The target is a four-helix bundle protein. Its site is a helical surface where isoleucines and a phenylalanine lie among charged side chains.

Target sequence: MRNFRDLDIWKDARILVKEIYILTESLPENEKFGLISQINRCAISIPSNIAEGCAKSSNKDFCRFLEISLGSCYELETQLILCSDLEFISLEIAETKIIFIKNLERKIGSFINFLKKNNP

Starting minibinder, 67 residues: MTEEEKLRKRLLERVAEAYDASYTFEERVEYVKRLIAESETEQEREFFERIYAVALSDYEADERRKQ

Computed backbone of the complex, before any changes:
């Protein structure tokens, strides 16, 4: 069993959740029931699925959960682009969040590739 | 892609490297301060100062949640 708290991707995802909740606190109140809820849930799913994957007995199952986390990163990135398009957040805020998310995407993808090569 | 867009992309990549080296909002603030200090042009400095404002705001917001 892997200790998920030692994984860089889980640590990155943990700080990302804090970042996103700070961001959604600044969004217009009338978006609270739609966009805010979707963004926050998407952010939480990233570290949640990394941690759940660590509990799996096979690397194949681990990779399946890492792929779910990666999908949530793409979804979150899309949602932040939309927030920027709608001018709910400044360009600087959008760019800093998106660049960190893209870096996390890269790390998760690299970890998936590593697991597939070592235990196909 | 314009020359301004190319520069912006390169500067964002330097921010990404700084954030990759950080696991706390405080560390992010410190690294962006280094990027400001290392800036060679006014345009670079102004860009990193805007990023610094975002990093600092996140740090301050996180500190308020602890109270």
């Amino acid at each position: 069993m892997r200790n998920f708290r030692d994984l860089d991707i889980w640590k990155d995802a943990r700080i990302l959740v804090k970042e996103i909740y700070i961001l959604t606190e600044s969004l217009p109140e009338n978006e609270k029931f739609g966009l805010i809820s979707q963004i926050n849930r998407c952010a939480i799913s990233i570290p949640s699925n990394i941690a759940e994957g660590c509990a799996k007995s096979s690397n194949k199952d681990f990779c399946r959960f890492l792929e779910i986390s990666l999908g949530s990163c793409y979804e979150l990135e899309t949602q932040l682009i939309l927030c920027s398009d709608l001018e709910f957040i400044s360009l600087e805020i959008a760019e800093t969040k998106i660049i960190f998310i893209k870096n996390l995407e890269r790390k998760i993808g690299s970890f998936i590739n590593f697991l597939k090569k070592n235990n196909p | 892609m314009t020359e301004e867009e190319k520069l912006r992309k390169r500067l964002l990549e330097r921010v990404a490297e700084a954030y990759d080296a950080s696991y706390t909002f405080e560390e992010r603030v410190e690294y962006v301060k280094r990027l400001i200090a290392e800036s060679e042009t006014e345009q670079e400095r102004e860009f990193f100062e805007r990023i610094y404002a975002v990093a600092l705001s996140d740090y301050e917001a996180d500190e308020r949640r602890k109270q």

Nothing here is measured: every structure and every effect on binding is a model's prediction. Each mutant is made from the incumbent, the best design so far, and compared with it.

We begin with p.Leu12His/p.Arg28Lys. Binder Leu12, in helix 1, rests against target Glu95; binder Arg28, in helix 2, touches target Ile15 and forms a salt bridge with Glu19. Note the prediction: affinity weakens. The mutant cannot be placed reliably, so contacts offer no explanation.

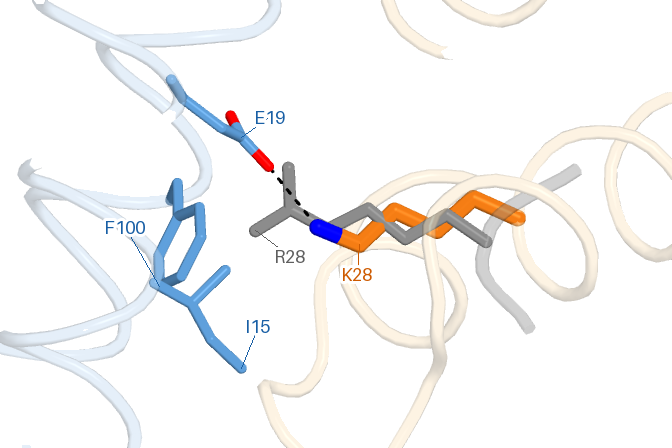
The p.Arg28Lys edit, with the old side chain gray, the new one orange, and target Ile15, Glu19 and Phe100 blue. Throughout, dashed lines are the polar contacts of just the one model drawn; the text counts only contacts that most of the models share.

In binder helix 3, p.Ser57Ala/p.Asp62Ala replaces a serine without lasting target contact and an aspartate paired with target Lys18. Our model estimates diminished binding. Binder Ala57 stays unengaged, and Ala62 only grazes target Ile22. The lost salt bridge is a plausible cause.

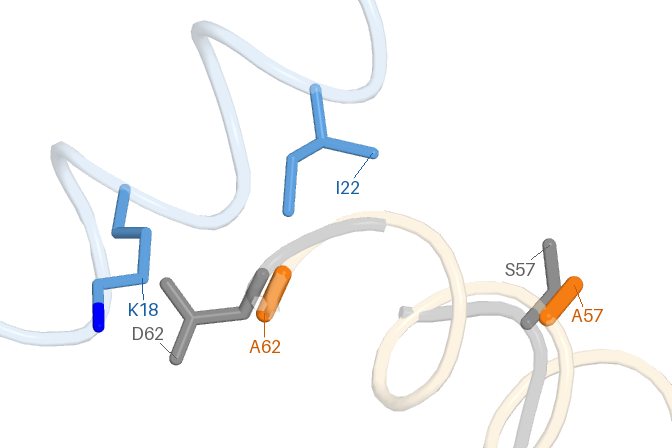
The p.Ser57Ala/p.Asp62Ala edits with target Lys18 and Ile22.

Next, p.Tyr19Leu/p.Asp58Val changes a loop tyrosine lying against target Phe100 and a helix 3 aspartate that pairs with target Lys97 near Glu19. This variant is dropped, predicted to bind far worse. No dependable pose emerges; losing a ring and a salt bridge may outweigh any relief of repulsion from target Glu19.

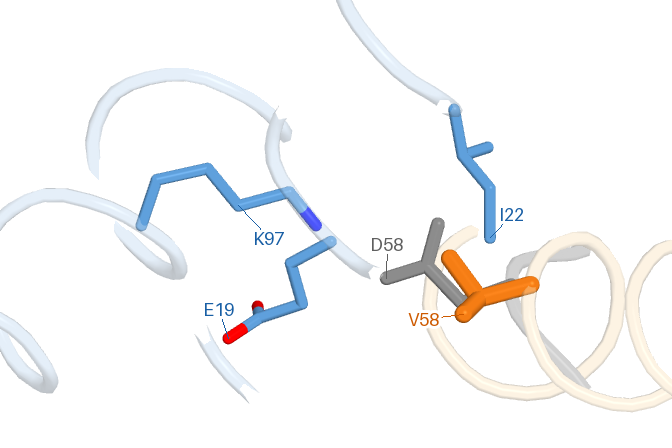
The p.Asp58Val edit, overlaid on the incumbent's pose, with target Glu19, Ile22 and Lys97.

In helix 1, p.Leu12Tyr/p.Glu13Lys replaces the leucine touching target Glu95 and a glutamate with no steady partner. Note that predicted affinity improves, and both edits enter the incumbent. Binder Tyr12 and Val15 meet target Ile99, while binder Lys13 stays free. Binder Ala16 shifts from target Ile99 to Asn103, binder Asp20 gains a salt bridge to target Arg106, and binder Val54 leaves target Glu92. Better cover of the hydrophobic isoleucine may help, though neither edit is tested alone.

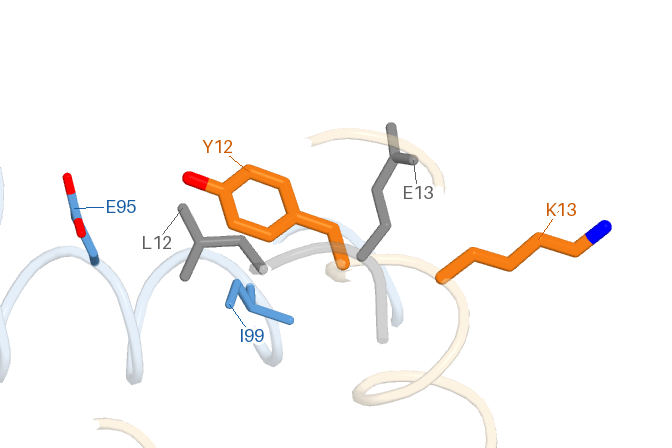
The p.Leu12Tyr/p.Glu13Lys edits with target Glu95 and Ile99.

With p.Tyr12Asn/p.Phe25Tyr, we alter the tyrosine on target Ile99 and a helix 2 ring spanning target Ile15, Lys18, Glu19 and Ile22. The model estimates reduced binding. Binder Asn12 still reaches target Ile99, but binder Tyr25 retains only target Lys18 and Glu19, suggesting poorer hydrophobic packing.

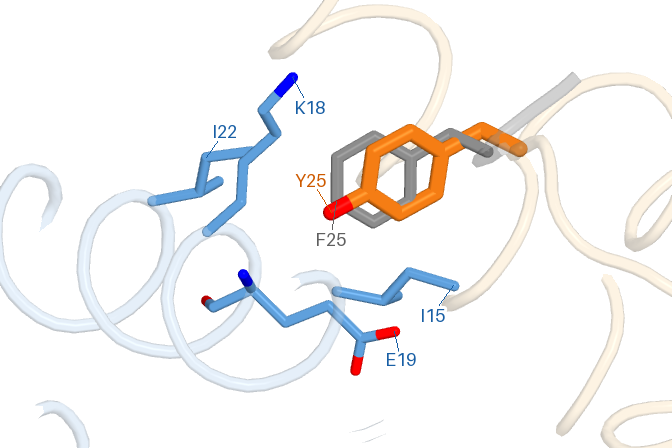
The p.Phe25Tyr edit with target Ile15, Lys18, Glu19 and Ile22.

Consider p.Tyr23Asp/p.Arg28Val. The binder's loop Tyr23 hydrogen-bonds to target Asp8 and touches Lys11; binder Arg28 lies against target Ile15 and Phe100 while pairing with Glu19. The variant is discarded, with far worse predicted binding. Its placement is uncertain, but both shorter side chains probably miss the old partners.

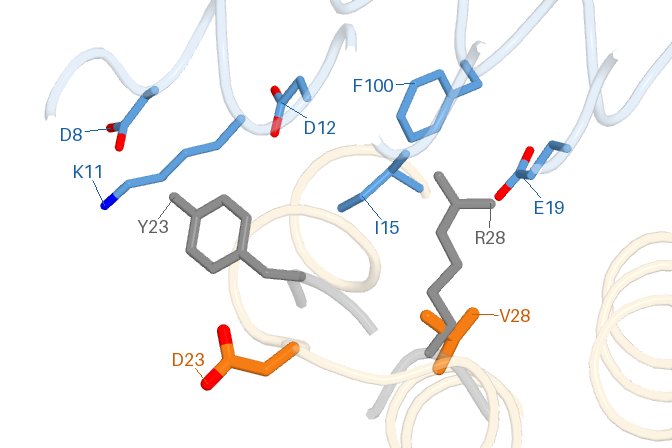
The p.Tyr23Asp/p.Arg28Val edits with target Asp8, Lys11, Ile15 and Glu19.

The mutant p.Asp20Glu/p.Phe25Trp enlarges two binder residues. Loop Asp20 hydrogen-bonds to target Asn103 and pairs with Arg106 and Lys107, close to Asp12; binder Phe25 covers the patch around target Ile15 and Ile22. Note that predicted affinity falls sharply. No pose is trustworthy, and crowding is only a guess at the cause.

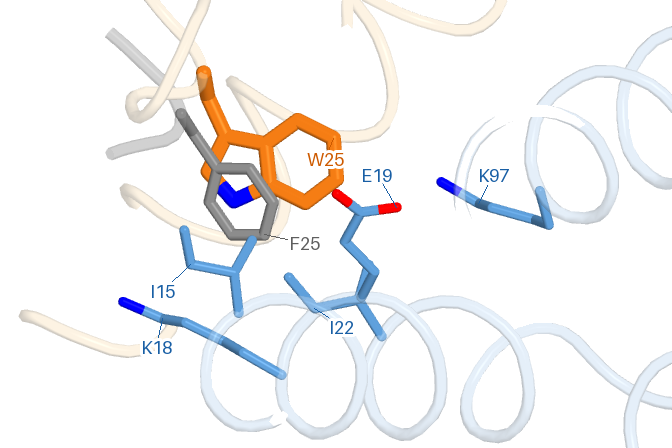
The p.Phe25Trp edit with target Ile15, Lys18, Glu19 and Ile22.

Two arginines change in p.Arg28Ile/p.Arg50His: one bridges to target Glu19, and the other, in helix 3, leans on target Glu92. Our model estimates greatly diminished binding. The new contacts are unresolved, but isoleucine cannot form a salt bridge, which may contribute.

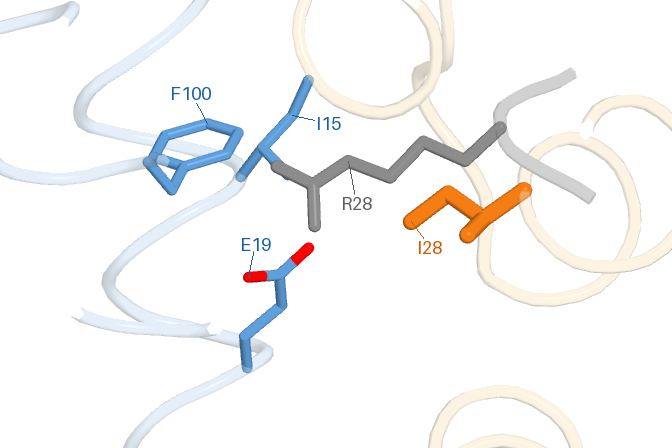
The p.Arg28Ile edit with target Ile15, Glu19 and Phe100.

Back in the loop, p.Tyr19Ile/p.Asp20His replaces the ring on target Phe100 and the acid serving target Asn103, Arg106 and Lys107. This variant is set aside, computed to bind far worse. It lacks a reliable pose; histidine presumably suits those basic partners less well than aspartate.

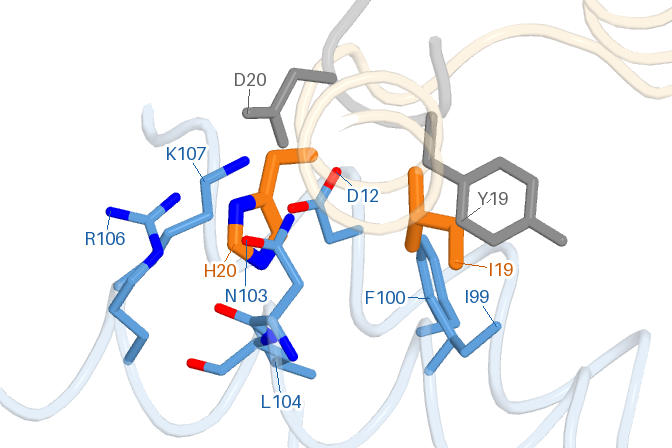
The p.Tyr19Ile/p.Asp20His edits, overlaid on the incumbent's pose, with target Phe100, Asn103, Arg106 and Lys107.

In helix 3, p.Asp58Tyr/p.Arg65His exchanges the salt-bridge partners of target Lys97 and Glu25, respectively. Note the much weaker predicted affinity. The binder's position becomes uncertain, perhaps because those charge pairs help align the helix.

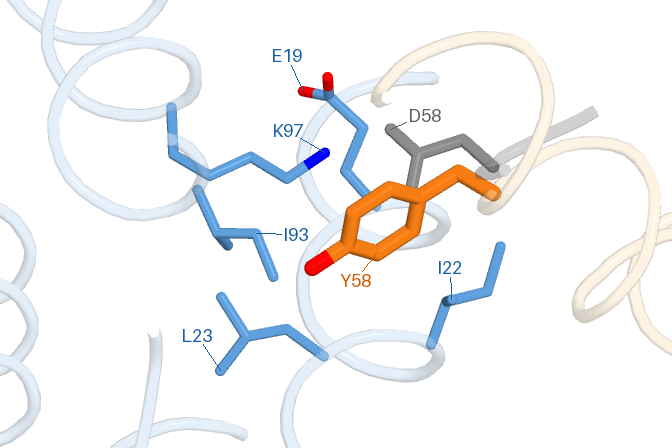
The p.Asp58Tyr edit, overlaid on the incumbent's pose, with target Glu19, Ile22, Ile93 and Lys97.

With p.Asp20Gln/p.Arg50Asn, neutral amides replace the acid paired with target Arg106 and Lys107 and the arginine against target Glu92. The model estimates a large loss of binding. Binder Asn50 still touches target Glu92, while binder Gln20 merely rests on target Lys107. Losing the loop's salt bridges and its hydrogen bond to target Asn103 likely matters.

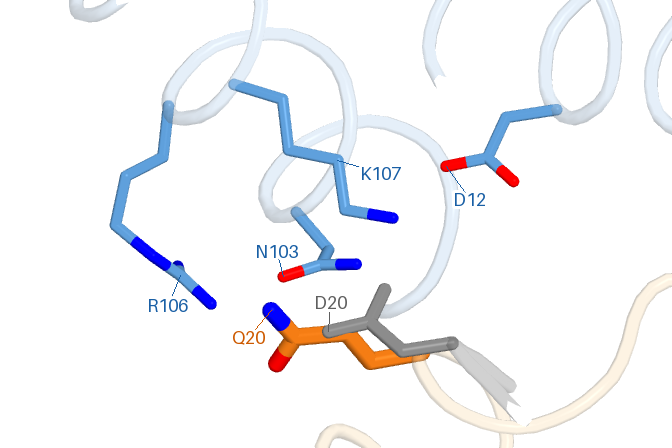
The p.Asp20Gln edit with target Asp12, Asn103, Arg106 and Lys107.

Now p.Ile51Val/p.Asp58Ala shortens two helix 3 residues, which respectively touch target Thr96 and pair with Lys97. The variant is dropped, expected to bind far worse. Its contacts cannot be assigned, though the result again suggests a role for the binder's Asp58 charge.

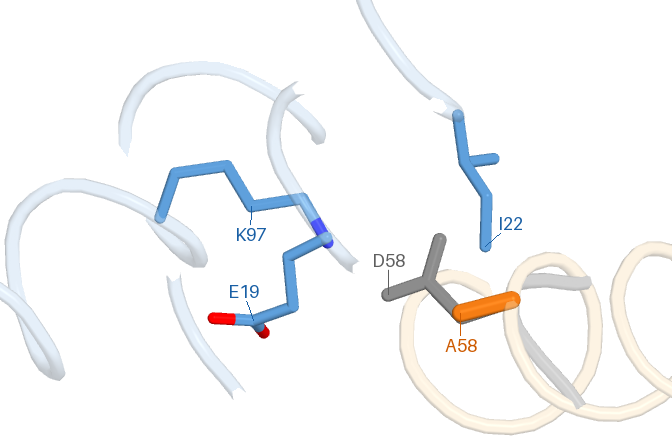
The p.Asp58Ala edit, overlaid on the incumbent's pose, with target Glu19, Ile22 and Lys97.

Take p.Phe25Tyr/p.Glu60Arg. Binder Phe25 contacts target Ile15, Lys18, Glu19 and Ile22; binder Glu60, in helix 3, has no stable target contact. Note that predicted affinity improves greatly, and both edits are carried forward. Binder Tyr25 loses target Ile15, keeps the others and hydrogen-bonds to Glu19, while binder Arg60 remains unpartnered.

Elsewhere, binder Tyr12 gains target Glu95, and binder Tyr19 trades target Phe100 for Thr96 and a backbone hydrogen bond to Asn103. Binder Val15 and Ala16 release target Ile99 and Asn103. The new hydrogen bonds may help, as may a more positive binder facing many glutamates. Yet the same tyrosine edit appears in a losing mutant alongside p.Tyr12Asn, so it cannot take sole credit.

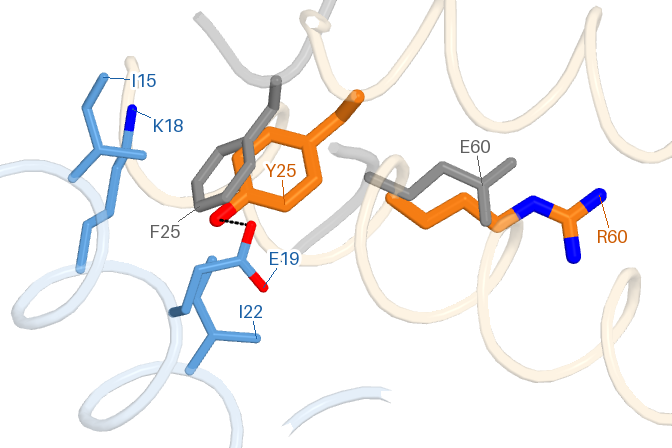
The p.Phe25Tyr/p.Glu60Arg edits with target Ile15, Lys18, Glu19 and Ile22.

On this incumbent, p.Tyr12Ala/p.Asp58Met replaces the ring against target Glu95 and Ile99 and the partner of target Lys97. Our model estimates far weaker binding. No convincing pose remains, plausibly because both packing surface and a charge pair are removed.

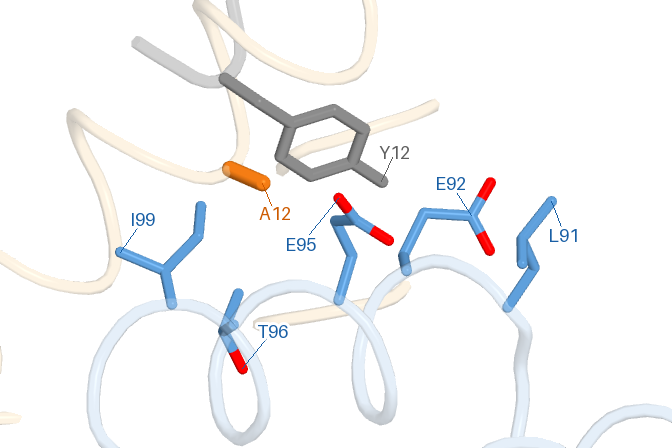
The p.Tyr12Ala edit with target Glu95, Thr96 and Ile99.

In p.Asp20Lys/p.Val54Leu, the loop charge paired with target Lys107 is reversed, and the helix 3 valine on target Ile93 grows. The variant is rejected, predicted to bind far worse. Its geometry is unsettled, but repulsion between the lysines is a reasonable suspicion.

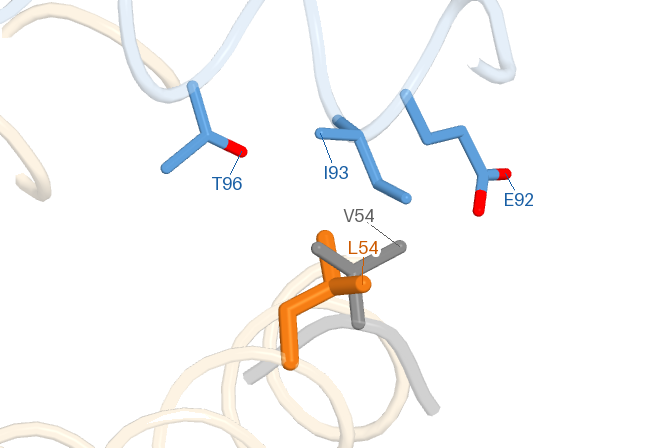
The p.Val54Leu edit with target Glu92, Ile93 and Thr96.

The mutant p.Tyr25His/p.Arg65Lys alters the ring on target Lys18, Glu19 and Ile22 and the arginine paired with target Glu25. Note that predicted affinity weakens. Binder Lys65 preserves the salt bridge, and His25 still touches and hydrogen-bonds to target Glu19, but loses Lys18 and Ile22. The smaller ring probably covers too little surface.

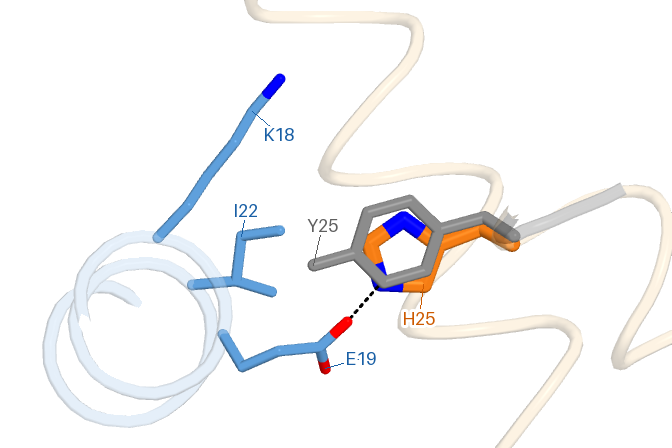
The p.Tyr25His edit with target Lys18, Glu19 and Ile22.

The best design overall carries p.Leu12Tyr/p.Glu13Lys/p.Phe25Tyr/p.Glu60Arg. It has a confidently modelled interface and is predicted to bind far better than the start.

Final sequence: MTEEEKLRKRLYKRVAEAYDASYTYEERVEYVKRLIAESETEQEREFFERIYAVALSDYRADERRKQ

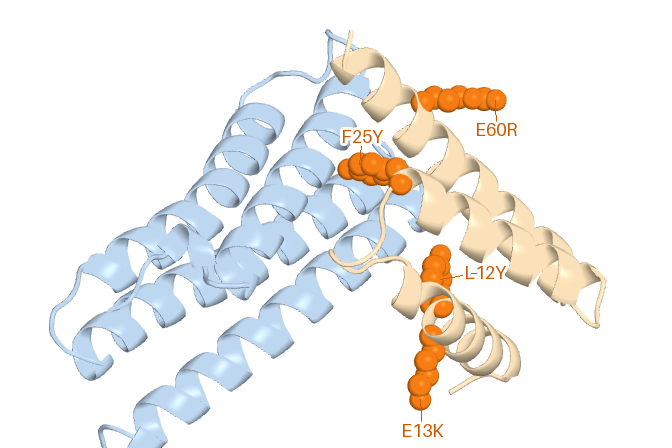
The whole final complex, target pale blue and binder pale orange, with side chains that differ from the start as orange spheres.

What does this target want? Because edits come in pairs, lessons about single positions remain inferences. The predictions favor tyrosine at binder position 12, over target Glu95 and Ile99, and at 19, against target Thr96 and Ile99. At binder position 25 they favor a tyrosine that both covers target Ile22 and hydrogen-bonds to Glu19, accompanied by binder Arg60. Binder Ile51 and Val54 supply compact packing on target Thr96 and Ile93.

Around these, the predictions favor complementary charges: binder Asp20, Asp58 and Asp62 facing target Lys107, Lys97 and Lys18, and binder Arg28, Arg50 and Arg65 facing target Glu19, Glu92 and Glu25. They argue against neutralizing or reversing these charges, shrinking the interface rings, or assuming that a similar side chain, such as glutamate at binder position 20, tryptophan at 25 or lysine at 28, will serve equally well.